Interviewer: What chemical problem does this site pose?

Designer: On this 4Fe-4S binding protein from Actinomycetota, a nanobody faces an exposed strand edge whose backbone offers hydrogen bonds, flanked by greasy side chains and scattered charges. It has to accommodate all three. Every structure and outcome here is computed, inferred from a model's rating of the interface, and none is measured.

Interviewer: The target sequence is: MSKDYAFSHDPKRCIKCYTCEIACKQWRGIDPGAFKLRRVYEVTTGSFPQVTRTFHSIACMHCPDAPCIPACSPGAISKNPADGIVRVDASKCNGCRECLEACPFSVPAFDSDGIMHLCDLCADRLAYGKQPICVEACPTHALRWRLSEKGCG

The starting nanobody, numbered sequentially along its chain, is: QVQLQESGGGLVMTGGSLRLSCAVSGRTFSTYPVAWFRQAPGKEREFVSGMIWAIGLTYSADSVKDRFTISRDKTKNTVYLQMNSLKPEDTAVYYCAANNSRYNFYLQDPDFYPYWGQGTQVTVSS

Predicted starting complex, target first:
Amino acid sequence: MSKDYAFSHDPKRCIKCYTCEIACKQWRGIDPGAFKLRRVYEVTTGSFPQVTRTFHSIACMHCPDAPCIPACSPGAISKNPADGIVRVDASKCNGCRECLEACPFSVPAFDSDGIMHLCDLCADRLAYGKQPICVEACPTHALRWRLSEKGCG
Amino acid sequence: QVQLQESGGGLVMTGGSLRLSCAVSGRTFSTYPVAWFRQAPGKEREFVSGMIWAIGLTYSADSVKDRFTISRDKTKNTVYLQMNSLKPEDTAVYYCAANNSRYNFYLQDPDFYPYWGQGTQVTVSS
Repeated sequence: MSKDYAFSHDPKRCIKCYTCEIACKQWRGIDPGAFKLRRVYEVTTGSFPQVTRTFHSIACMHCPDAPCIPACSPGAISKNPADGIVRVDASKCNGCRECLEACPFSVPAFDSDGIMHLCDLCADRLAYGKQPICVEACPTHALRWRLSEKGCG
Repeated sequence: QVQLQESGGGLVMTGGSLRLSCAVSGRTFSTYPVAWFRQAPGKEREFVSGMIWAIGLTYSADSVKDRFTISRDKTKNTVYLQMNSLKPEDTAVYYCAANNSRYNFYLQDPDFYPYWGQGTQVTVSS
């Protein structure tokens, strides 16, 4: 498991409130519905009647060697070496979905026009000295983040 | 959609090891559950081990959790089951299974999985 990712999520601390998804949508002005940048997954393990559900909050991890970047032939995806944030230039995206296939976390999200979007670590909030809204909203600190001063490239 | 092909089965002595492979064709499995099940003659299909790579989740049945390890080679789009310390009761046809759902996952329920391989026979002899 790589330890260089921008986010980590501890299921033991998670109270399953979904606030991280909702906060992300509100900050980014995303309407209710299937399109979202941060998603909570529900996983059921065990056999009836002894079943356990766990919850996992996932968004773009801003990988050190982001495989979505070489997969994007129009060059719409880049990683800023100064802050390590992976960003999408929507004007260059042709909707081919190759980035979704390349991502180990399957986080590329496509809007109703077929254009790809990713979490951007709430870069606008970071510019004001604030943390990503999903982390700020998490009441038990199950969701944590780090800012990489230099990406691995 | 999703096609699965198991390989690596065979005859092995008690205490031996075997590695099963499940070649997965189709796009994007990083969030999808993939699991191994087994079925001995006259018995119901039972869960062995499963994984969702994207969230780091693996889960194995209590009967095998200290002997079997599920893993994945993303570059080959292949899921493995490493079986160590094999016992005669491990004799069965082993199947890999997948679901392409991205939301709610019932890893141990065979009815959760619409896609199945054809199976590979593992026989553990005394």

How do they meet?

Designer: The binder's CDR3 pairs backbone to backbone with target E42 and T44, while CDR2 rests against target V43, T45, H56, I58 and F105. Changes are always in the binder, and each round is compared with the reference, the best design so far.

Interviewer: What does R102S+Y106R do?

Designer: It is predicted to be harmless, but the reference stays. Position 102 loses a glancing contact with target Y41, and arginine only brushes target T44, where tyrosine packed. Neither original side chain seems essential.

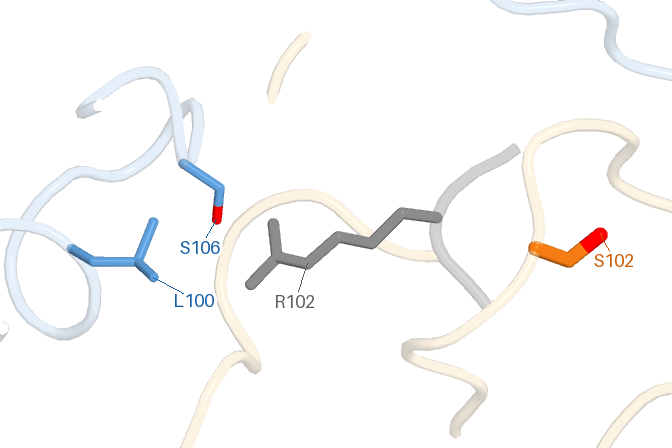
R102S near target L100 and S106, with the old side chain gray, the new one orange and target residues blue. In every panel, a dashed line is a polar contact in that particular model; a bond that most other predictions lack is treated as absent in the text.

Interviewer: And W53F+N104E?

Designer: That scores above the reference and replaces it. The local contacts don't explain why: position 53 loses its faint touch on target P104, and E104 sits near the like charge of target E42. The pose shifts, however. Binder A54 gains a backbone hydrogen bond to target S106, L57 moves from target V43 to H56, and binder Y59 picks up V43. Neither change can be credited alone.

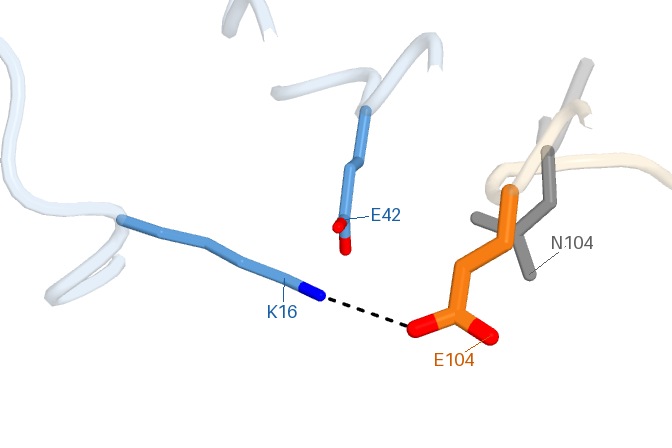
N104E beside target K16 and E42.

Interviewer: What about I55L, in CDR2?

Designer: It scores level with the reference and isn't kept. Leucine holds isoleucine's packing on target Y41 and I58 and adds H56. Hydrogen bonds from binder A54, Y59 and R72 disappear, perhaps offsetting the extra packing.

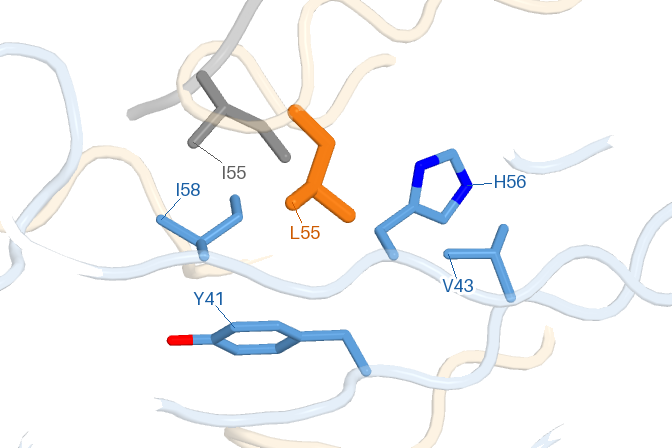
I55L among target Y41, V43, H56 and I58, with the old binder laid onto the new pose.

Interviewer: How does L57F+E104Q+F105L+Y106D fare?

Designer: It is predicted to be harmful. Leucine at 105 keeps the backbone pairing but loses the ring's contact with target Y41, and D106 hardly reaches target T44. F57 lies on target V43 and T45 instead of H56, and the shifted pose gives up hydrogen bonds from binder A54 and Y59. Removing the charge at 104 doesn't rescue the combination.

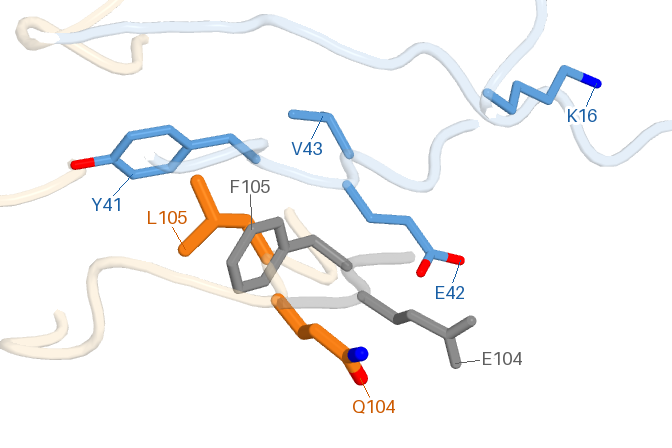
F105L and E104Q near target K16, Y41, E42 and V43.

Interviewer: And F105Y+Q108D, both in CDR3?

Designer: The pair is predicted to be harmless, with no gain to carry forward. Tyrosine covers target Y41 and V43 as phenylalanine did, and D108 still hydrogen-bonds to the backbone of target G46. Backbone pairing with target E42 is lost, at no apparent net cost.

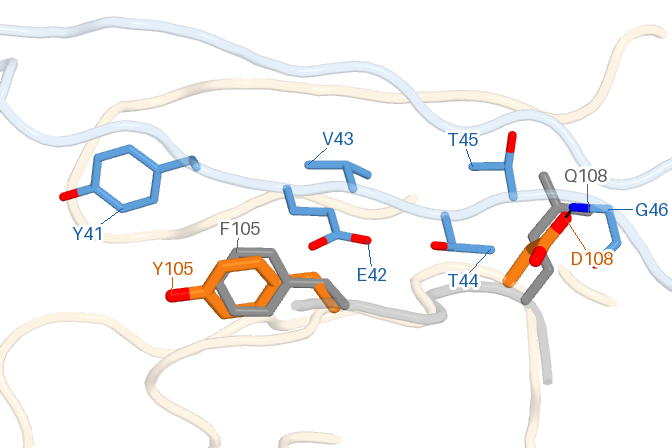
F105Y and Q108D along target Y41 through G46.

Interviewer: What happens with I52T alone?

Designer: It scores below the reference. Isoleucine packed on target V43; with threonine, the model cannot place the binder reliably. A hydroxyl may suit this greasy spot poorly, but there are no trustworthy new contacts to check that against.

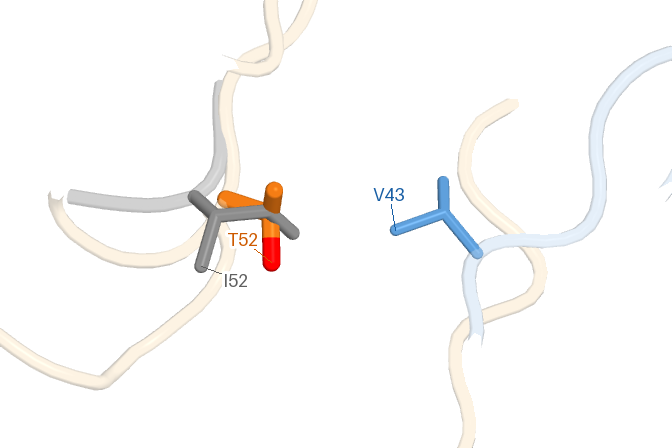
I52T beside target V43, with the variant laid onto the earlier design's pose.

Interviewer: And I52V+Y103F+E104L+Y106N?

Designer: This set is predicted to be harmful, and its pose is also uncertain. It alters side chains that lay against target V43, Y41, E42 and T44 all at once, so no single change can be blamed.

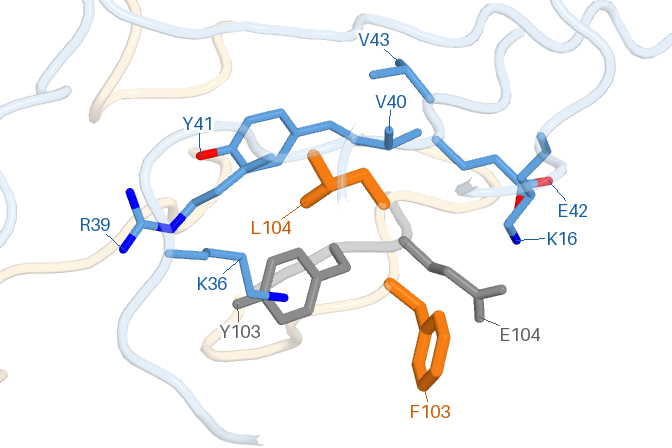
Y103F and E104L near target K16, K36 and R39 through V43, with the variant laid onto the earlier design's pose.

Interviewer: Where does T31V+I55G+Y59H+F105Q land?

Designer: Far below the reference, with no dependable placement. Binder I55 packed on target Y41 and I58, Y59 on V43 and T45, and binder F105 on Y41 and V43. Glycine removes a side chain, and glutamine replaces a ring with a polar amide, so lost hydrophobic cover is a plausible cause.

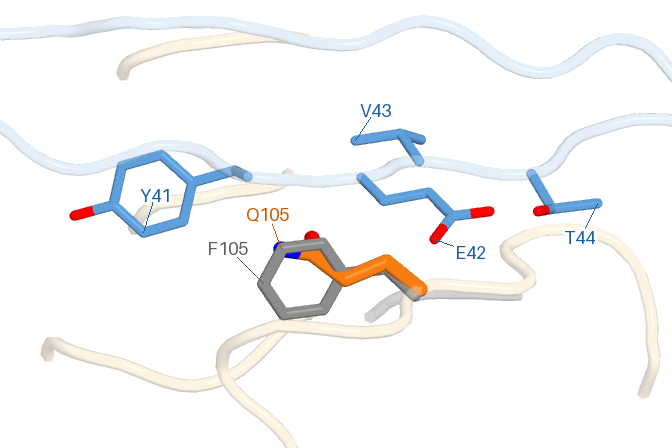
F105Q beside target Y41 through T44, with the variant laid onto the earlier design's pose.

Interviewer: What about I52V+A54V+G56Q+N99Q?

Designer: It is predicted to be helpful and becomes the reference. V54 trades a backbone hydrogen bond for packing on target Y41 and F105. Q56 extends where glycine could not, bonding to the backbone of target P104 and resting on target F105. V52 and Q99 make no lasting contact, so position 52 evidently needn't touch target V43. The fuller CDR2 surface probably contributes, though the changes aren't separated.

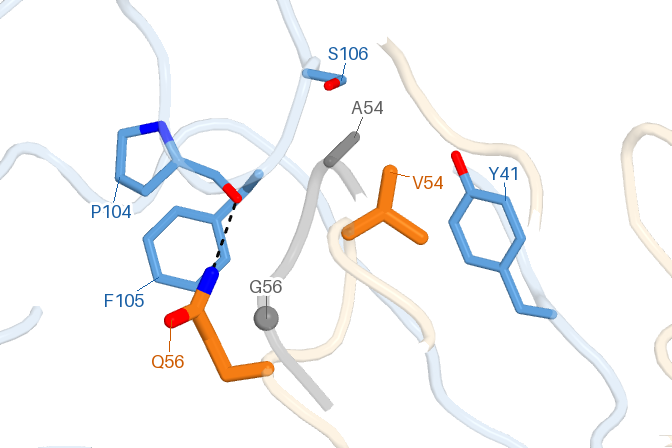
A54V and G56Q near target Y41, P104, F105 and S106, with the old binder laid onto the new pose.

Interviewer: And F105Y+Q108G?

Designer: That scores about even, so the reference stands. Tyrosine preserves the Y41 packing and the pairing with target E42 and T44. Glycine forfeits hydrogen bonds to the backbone of target G46 and S47, but binder Y59 gains one to G46, which may compensate.

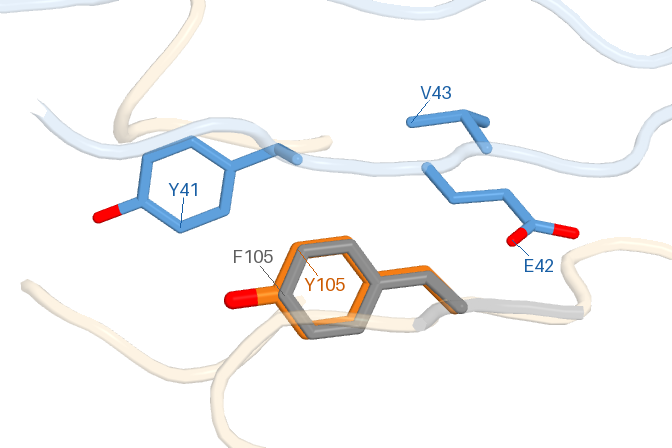
F105Y beside target Y41, E42 and V43.

Interviewer: What does Y59F+Y106K do?

Designer: It is predicted to be harmless and isn't adopted. F59 still lies on target T45, suggesting the hydroxyl is dispensable here. K106 packs on target T44, presumably using the hydrocarbon part of its side chain.

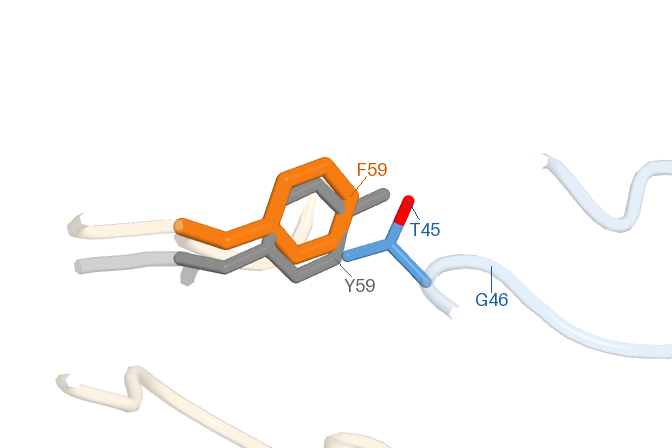
Y59F near target T45 and G46.

Interviewer: How about T28S+F29L+I55N+R102Q?

Designer: It scores below the reference. Binder S28 and S30 gain hydrogen bonds to target E101, but N55 abandons target Y41, H56 and I58, and binder Q56 loses its bond to target P104. I infer that the new polar contacts cannot repay the lost hydrophobic packing, although I55N isn't isolated.

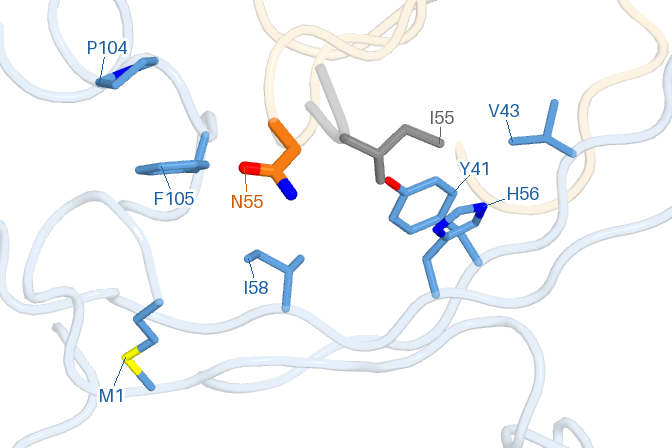
I55N near target Y41, V43, H56, I58, P104 and F105.

Interviewer: And T28A, in CDR1?

Designer: It is predicted to be harmless, leaving the reference in place. Both threonine and alanine merely graze target E101, so there seems little to gain or lose.

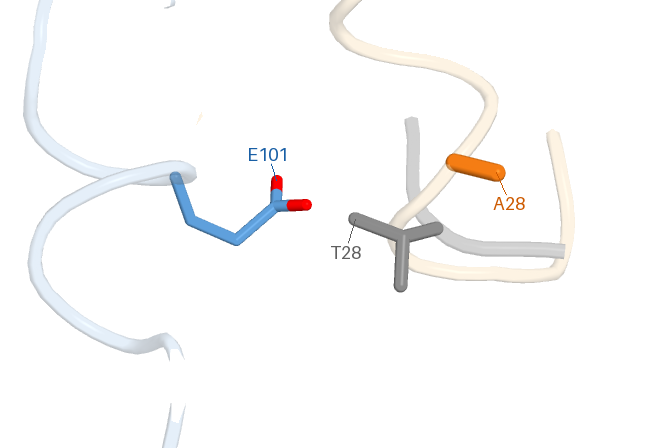
T28A beside target E101.

Interviewer: What does I55L do on the current reference?

Designer: Here it scores above the reference and is kept. Leucine touches the same target residues as isoleucine, Y41, H56 and I58, while binder Q56 gains packing on target P104 and Y59 on V43. Its different branching may let the remodelled loop settle better. The same change was neutral earlier, so its value depends on the surrounding sequence.

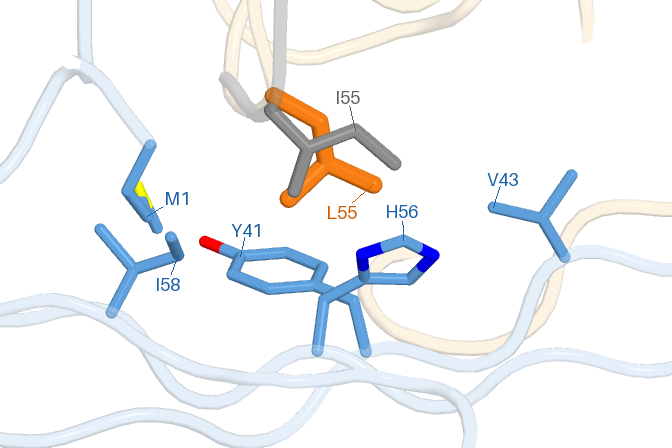
I55L among target M1, Y41, V43, H56 and I58.

Interviewer: And F53R+F105H?

Designer: That is predicted to be very harmful. R53 swaps packing on target P104 for a hydrogen bond to the backbone of target E101, while framework residue K74 loses its bonds to target E101 and C103. H105 keeps the strand pairing but no longer packs on target Y41. Backbone pairing alone appears insufficient, though either change could be responsible.

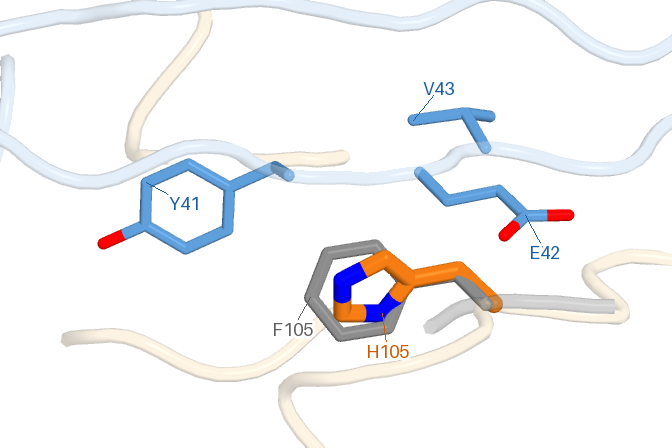
F105H beside target Y41, E42 and V43.

Interviewer: Which design comes out best overall?

Designer: The one carrying I52V+W53F+A54V+I55L+G56Q+N99Q+N104E. It scores far above the start, with a moderately confident predicted interface. Its sequence is: QVQLQESGGGLVMTGGSLRLSCAVSGRTFSTYPVAWFRQAPGKEREFVSGMVFVLQLTYSADSVKDRFTISRDKTKNTVYLQMNSLKPEDTAVYYCAAQNSRYEFYLQDPDFYPYWGQGTQVTVSS

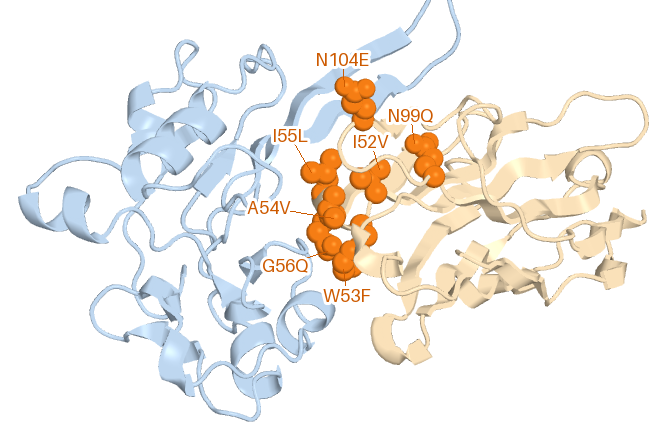
The final complex, with the target pale blue, the binder pale orange and side chains that differ from the start as orange spheres.

Interviewer: So what does this target want from a binder?

Designer: The predictions favor backbone pairing from binder 103, 105 and 107 to target E42 and T44, backed by hydrophobic cover. That means phenylalanine or tyrosine at 105 and valine at 54 against target Y41, and leucine at 55 across Y41, H56 and I58. The best design also has rings at 53 on target P104 and at 59 on V43 and T45.

Polar groups fit around that patch: binder Q56 and K74 bond to the target's loop backbone, and E104 forms a salt bridge with target K16 despite nearby E42. Binder positions 28, 102, 106 and 108 look tolerant. The predictions discourage threonine at 52 and, on the evidence of combined changes only, arginine at 53, glycine or asparagine at 55, and anything at 105 that uncovers target Y41.